Engineer: How does a small helical binder hold a site where exposed leucines and valines lie beside arginines? Greasy side chains need covering, while charged ones need water or a polar partner. The target is an actinomycete protein annotated as polyketide cyclase / dehydrase and lipid transport.

The target sequence is: MERLDRDTVRLQVEATAESLYDLVSDVSRTPQWSPKVVSCSWLDGHTEAAVGARFLARNKERWLTWSNKPVVETTERGREFAFTRTEPGGGTIRWFYRFAPSGSGTIVEHGYEVLRPVPLALHVSLRVLLGIRDLRSDLHQNMTTSLGRLADIATTRPAQQAPTEPA

The starting minibinder, 75 residues long, is: MTEEQRYKAKFAIILNYMAEVQPGLFTPEEKEQIKFATESYKGWFKSEEEFEELAKETIEQARKALAEVEADFRR

Folding the sequences together gives this model.
Amino acid sequence: MERLDRDTVRLQVEATAESLYDLVSDVSRTPQWSPKVVSCSWLDGHTEAAVGARFLARNKERWLTWSNKPVVETTERGREFAFTRTEPGGGTIRWFYRFAPSGSGTIVEHGYEVLRPVPLALHVSLRVLLGIRDLRSDLHQNMTTSLGRLADIATTRPAQQAPTEPA
Amino acid sequence: MTEEQRYKAKFAIILNYMAEVQPGLFTPEEKEQIKFATESYKGWFKSEEEFEELAKETIEQARKALAEVEADFRR
Repeated sequence: MERLDRDTVRLQVEATAESLYDLVSDVSRTPQWSPKVVSCSWLDGHTEAAVGARFLARNKERWLTWSNKPVVETTERGREFAFTRTEPGGGTIRWFYRFAPSGSGTIVEHGYEVLRPVPLALHVSLRVLLGIRDLRSDLHQNMTTSLGRLADIATTRPAQQAPTEPA
Repeated sequence: MTEEQRYKAKFAIILNYMAEVQPGLFTPEEKEQIKFATESYKGWFKSEEEFEELAKETIEQARKALAEVEADFRR
């Protein structure tokens, strides 16, 4: 079963690679750009990104809620922030943000690599509960939205923890 | 019953179904937790018949979805 394997999206953002890294590595701010994330908080006494640090991610789509505890794997400031998530029923996915200087700004890459296959139970659940027939396309759209929101945040004002909801 | 409760009940039903048709998916402890959650959620329904109607519908949806996912993976 090789339906979900890897994908990435990229966007030119007129902000420094370091400022973009500082945004994405502050996991508590993840709800500001990631459509399904409700909250993220460090575990085990951590207060910032470090290799091996865990954080609790709480997610919601419509009325379905779930959580996981990603493990930080890469903390190369201005170059890459990455973590591994285990999905319900097993699947393990490595998520990353990569940054490369480009002109007066930065090319941001956001993507994933499947390390352990996403189980059939998750695919079935997503179809029945959320109407998601193509998880790859759904993730691609979510990543595209996330990058657009990150670009908006990075090019207006340094972030504050203000919840912003559409009117 | 709230929409959140309805979704949780459907999710538990799907997981029980998947545990039966894919035996290695969950540990014995996880299977027991899923069964316990499913039984607890029955209390959100006006009657056992209402729960069984949702379960029957949800299992049929899960069966069809599983067949579709398996077909897609072969392609």

Analyst: All structures here, and all verdicts on binding, come from computation rather than measurement. The binder's first helix lays Y7, F11, I14 and M18 across the target's W63, L64 and a helix running through L120 to L129. Its third helix follows that same target helix, with E68 and D72 pairing with the target's R127 and F73 resting near L120 and H123.

Engineer: What happens with F11E, Q22E and D72E in the starting design?

Analyst: The step is predicted to be neutral, so the start remains the running best. In the binder's first helix, E11 still touches the target's L64 and L129, but both it and the binder's I14 lose S125. Loop position 22 only grazes the target's L120 either way. The longer E72 keeps the R127 salt bridge and reaches the target's M1, while the binder's E70 picks up L120. Gains and losses may cancel.

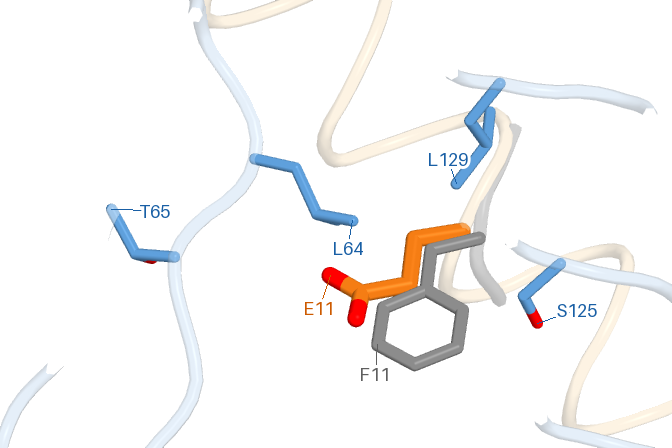
F11E near the target's L64, S125 and L129, with the old side chain gray, the new one orange and target residues blue. These views use one predicted model apiece and draw its polar contacts as dashes; only those that persist from model to model count as bonds in the text.

Engineer: How about I14V with F73Q?

Analyst: That ranks worse. The binder's I14 spans the target's S125, V128 and L129, whereas the shorter valine reaches only V128. F73, just past the third helix, lies against the target's M1, R3, L120 and H123, and glutamine merely brushes that patch. Both substitutions remove nonpolar surface, so either could be responsible.

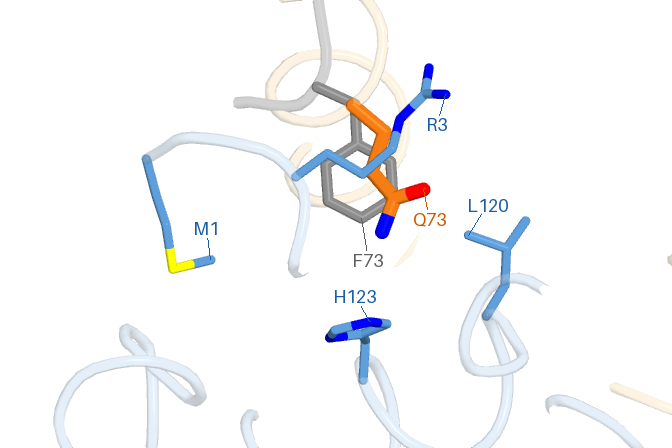
F73Q beside the target's M1, R3, L120 and H123.

Engineer: And E3K together with D72E?

Analyst: Predicted affinity is higher, and this becomes the running best. Binder position 3 rests on the target's W63 as either residue, though lysine may suit an aromatic face better. E72 keeps the salt bridge to the target's R127, adds one to R133, and meets M1 through both packing and a backbone hydrogen bond. The extra reach plausibly helps, but D72E was also in the neutral step, so neither substitution can claim the gain alone.

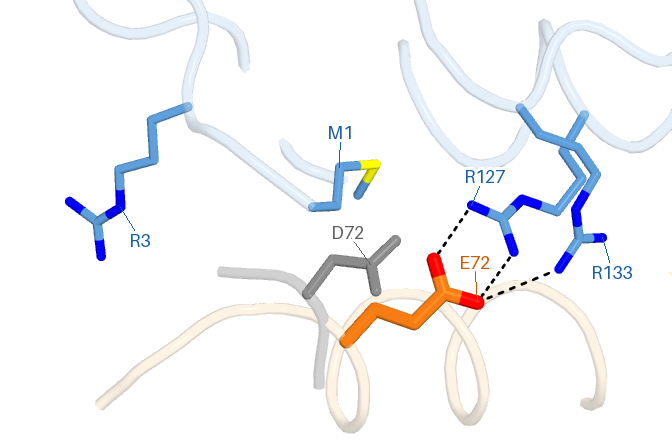
D72E among the target's M1, R3, R127 and R133.

Engineer: With those carried forward, what do A62V and E68K do?

Analyst: They are predicted to be strongly deleterious, and no reliable binding arrangement emerges. In the running best, the third helix's E68 pairs with the target's R127 and R133, so lysine would put a positive charge beside positive charges. The binder's A62 sits just off the target's V124 and V128, where a branched side chain might crowd. Both explanations are inferences.

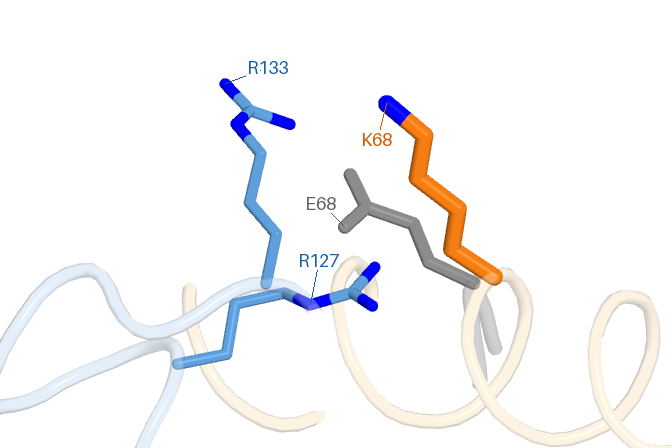
E68K with the target's R127 and R133.

Engineer: What about K8E, K10F and A65S?

Analyst: The design ranks far lower, and its placement on the target is uncertain. Beforehand, the binder's K8 skims the target's T65, K10 leans on L129, and A65 sits against R127. The substitutions reverse a charge, replace a flexible chain with a ring and add a hydroxyl at a close contact. I can't tell which matters most.

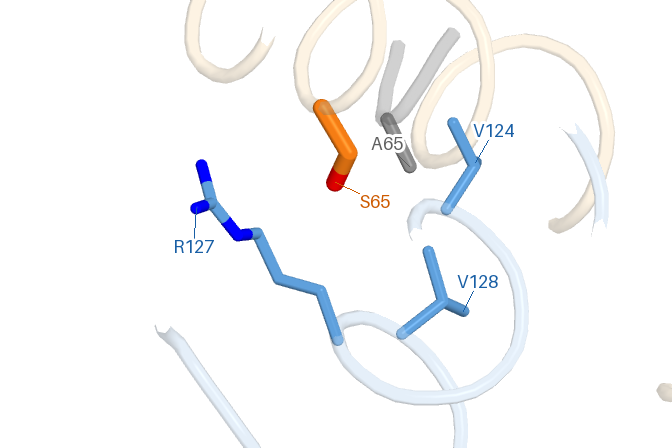
A65S near the target's V124, R127 and V128.

Engineer: Suppose the binder takes E4F, A62F and F73M.

Analyst: Predicted binding falls sharply, again without a trustworthy model of the complex. The binder's E4 normally forms a salt bridge with the target's K60 and touches W63, and phenylalanine cannot supply that charge. A ring at 62 may be too large beside the target's V124 and V128, while methionine at 73 gives up the flat face that meets M1, L120 and H123.

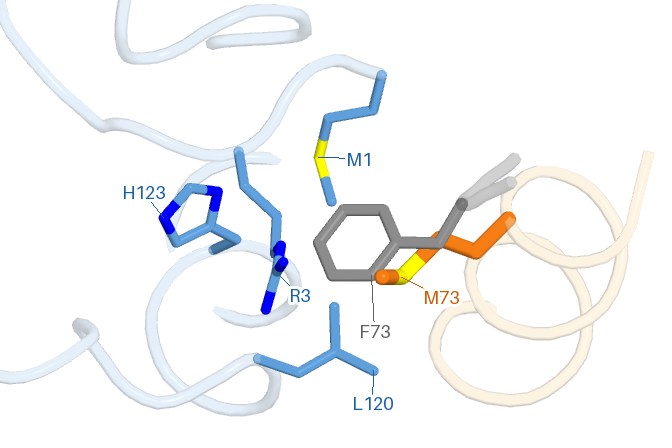
F73M with the target's M1, R3, L120 and H123.

Engineer: How do K10R, L25G and Q61E fare?

Analyst: They are predicted to boost binding, and all three enter the running best. The binder's R10 leans on the target's L129 as lysine did, and E61 keeps glutamine's contact with V128. In the binder's loop, L25 touches the target's P119, whereas G25 only comes close to G89. These contacts don't explain the gain. Glycine might let the loop settle more comfortably, but its effect isn't isolated.

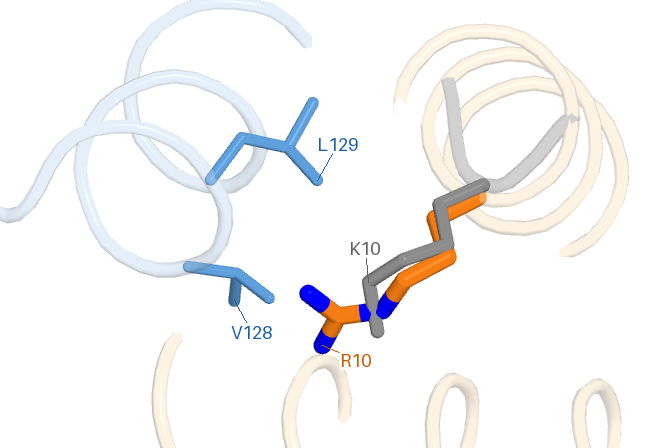
K10R next to the target's V128 and L129.

Engineer: From there, what follows from K3S, F11I and F73M?

Analyst: Predicted affinity is much lower. The binder's S3 still meets the target's W63, though it has little side chain to offer. I11 keeps L64 and L129 but loses S125, and M73 keeps M1, L120 and H123 but loses the target's R3. Thinner coverage at several places may add up. Losing S125 is unlikely to be the whole explanation, since that also happens in the neutral step with F11E.

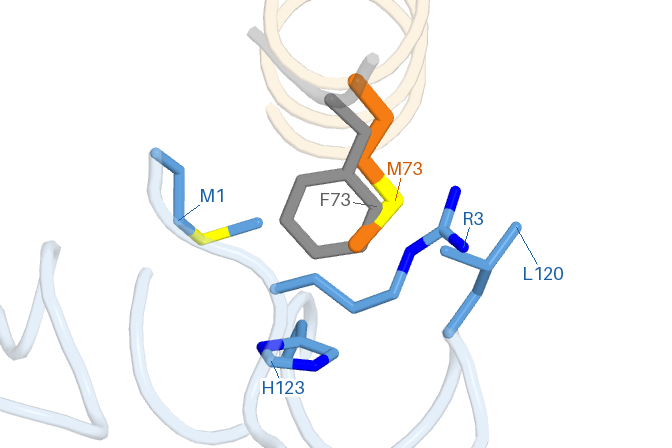
F73M shown against the target's M1, R3, L120 and H123.

Engineer: What is the effect of K8E with E30L?

Analyst: The pair ranks lower. E30, in the binder's second helix, rests against the target's P88 and hydrogen-bonds to the backbone of G89. Leucine touches G89, but its side chain cannot make that bond, which is a plausible cost. The binder's E8 stays at the fringe of the target's L64 and T65, although its reversed charge could also count.

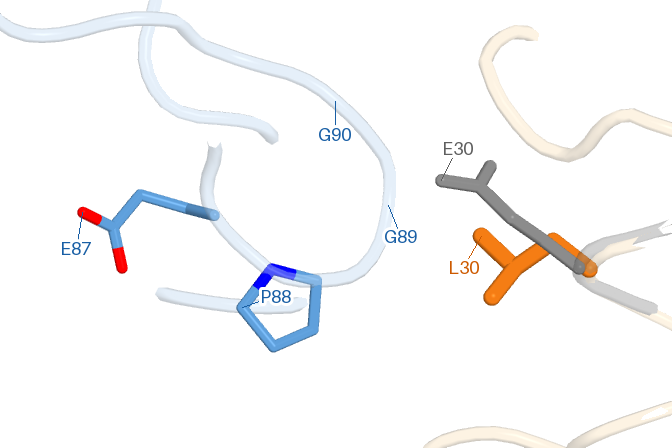
E30L beside the target's E87, P88, G89 and G90.

Engineer: And Q22L, E30P and F73L?

Analyst: Together they are predicted to diminish binding greatly. The binder's L22 makes firmer contact with the target's L120 than glutamine does, but P30 has no lasting contact, and the binder's F26 loses G89. L73 retains the target's M1 and R3 while letting go of L120 and H123. The new contact apparently cannot offset losses at both the target's loop and its helix.

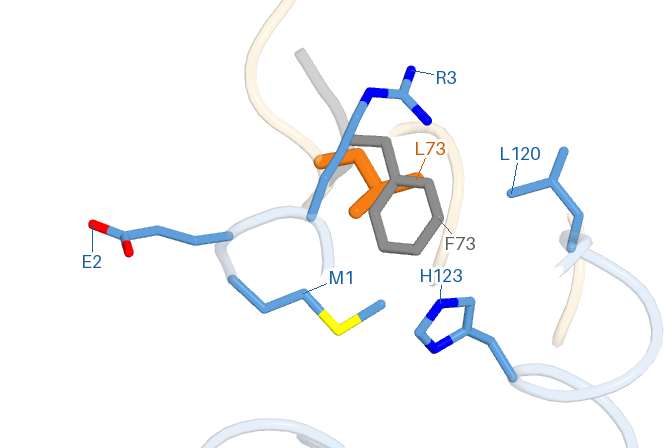
F73L near the target's M1, R3, L120 and H123.

Engineer: Where do R10N, E30D and A65F leave the design?

Analyst: It ranks much worse, with no dependable docking geometry. The shorter N10 and D30 might fall short of the target's L129 and G89, respectively. The binder's A65 already lies against the target's R127, so a phenyl ring could displace that arginine from its acidic partners. Without a credible structure, these remain possibilities.

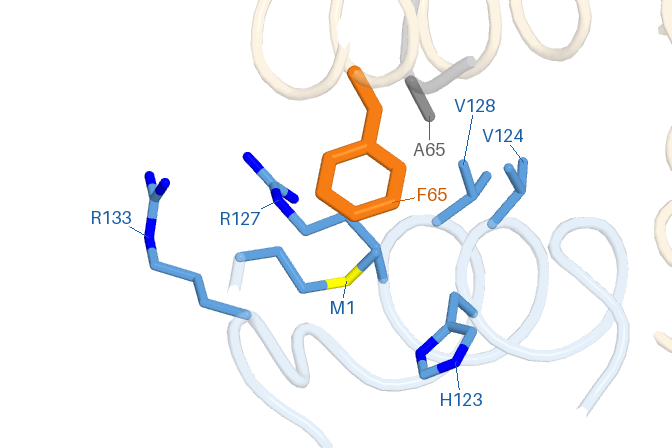
A65F amid the target's H123, V124, R127, V128 and R133.

Engineer: What do the predictions say of K8F and I14S?

Analyst: They indicate a large drop in affinity and leave the binder's position unresolved. The binder's K8 has only a glancing contact with the target's T65, but I14 covers S125, V128 and L129. A small polar serine would probably leave that patch poorly covered. This agrees with the step containing I14V, though neither substitution appears alone.

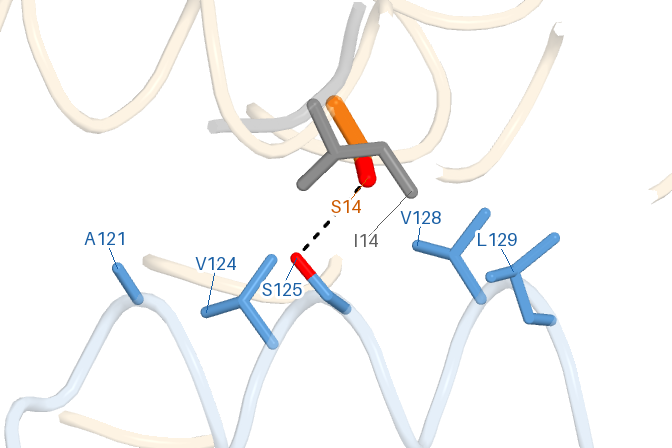
I14S facing the target's V124, S125, V128 and L129.

Engineer: How does the combination of E61D, A62I and R75S compare?

Analyst: It is predicted to be deleterious. The binder's D61 still touches the target's V128, and position 75 stays out of steady contact. I62 now presses on the target's V124 and the binder's Q22 gains L120, but V69 loses H123 and F73 loses L120. Added bulk at 62 may lever the end of the third helix away, which would fit the poor results with valine and phenylalanine there.

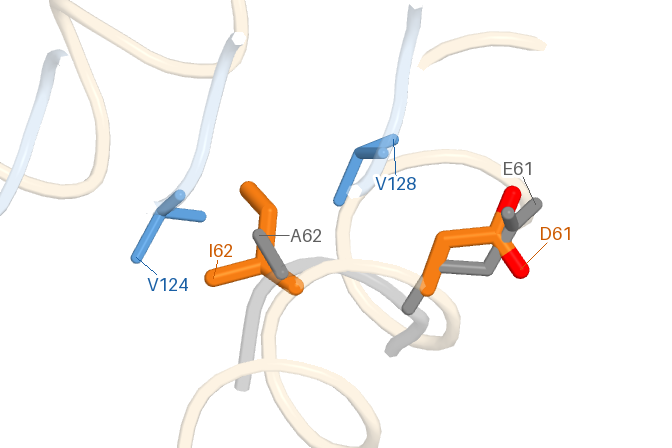
A62I and E61D alongside the target's V124 and V128.

Engineer: What comes of E68L, E70K and E72L?

Analyst: Predicted binding is far weaker, and the binder shifts on the target. L68 touches the target's R127 but cannot form salt bridges with it or R133. L72 keeps the packing and backbone hydrogen bond with the target's M1, yet also loses its bridge to R127. Position 70 remains marginal to L120. The likely lesson is that nonpolar contact cannot replace charge pairing at these arginines.

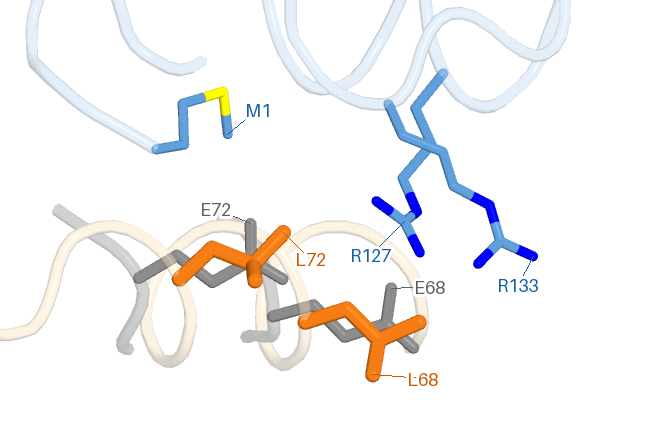
E68L and E72L with the target's M1, R127 and R133.

Engineer: And F26V with E72I?

Analyst: This step ranks below the running best. The binder's loop residue F26 reaches the target's P88, G89 and A121, while valine scarcely reaches G89. I72 still touches the target's M1, as the binder's V69 now does, but the backbone hydrogen bond and the R127 salt bridge disappear. Either loss could account for the decline.

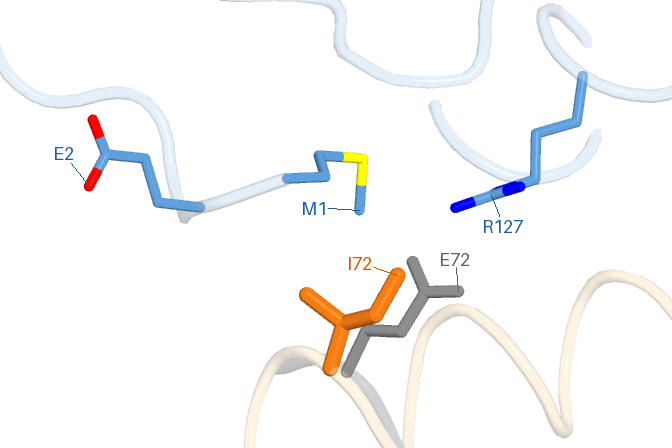
E72I near the target's M1, E2 and R127.

Engineer: What about K3E and R10Q?

Analyst: The predicted effect is strongly deleterious. The binder's E3 still lies on the target's W63 and Q10 on L129, so the contacts offer no clear explanation. Both substitutions remove positive charge from the first helix, which could affect the helix itself or its broader electrostatic fit to the target.

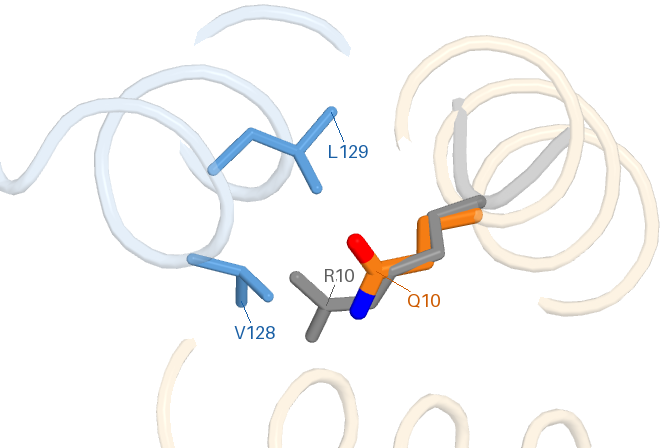
R10Q beside the target's V128 and L129.

Engineer: Which design is best overall?

Analyst: The one carrying E3K, K10R, L25G, Q61E and D72E. It ranks far better than the start, and its interface is predicted with confidence.

Its sequence is: MTKEQRYKARFAIILNYMAEVQPGGFTPEEKEQIKFATESYKGWFKSEEEFEELAKETIEEARKALAEVEAEFRR

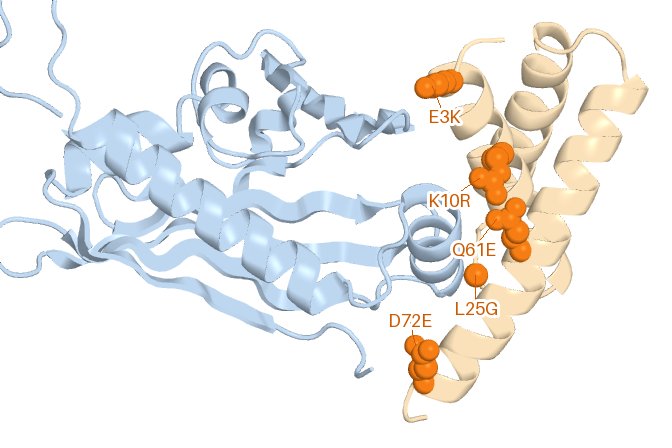
The whole final complex, with the target pale blue, the binder pale orange and side chains that differ from the start as orange spheres.

Engineer: So what does this target want from a binder?

Analyst: The predictions favor a broad nonpolar face with well-placed charges at its edges. The binder's Y7, F11, I14, M18 and L66 cover the target's W63, L64 and hydrophobic helix. Aromatic rings are favored at 26, between the target's P88 loop and A121, and at 73, against M1, R3, L120 and H123.

Glutamates at binder positions 68 and 72 pair with the target's arginines, R127 above all. E4 pairs with the target's K60, and E30 bonds to the G89 backbone. The better designs also keep positive residues at binder positions 3 and 10 and small alanines at 62 and 65.

Because the substitutions come in groups, these preferences are inferred. On that basis, the predictions argue against shrinking I14, F26 or F73, crowding 62 or 65, losing the hydrogen bond at 30, or giving up the negative charges that face the target's R127 and R133.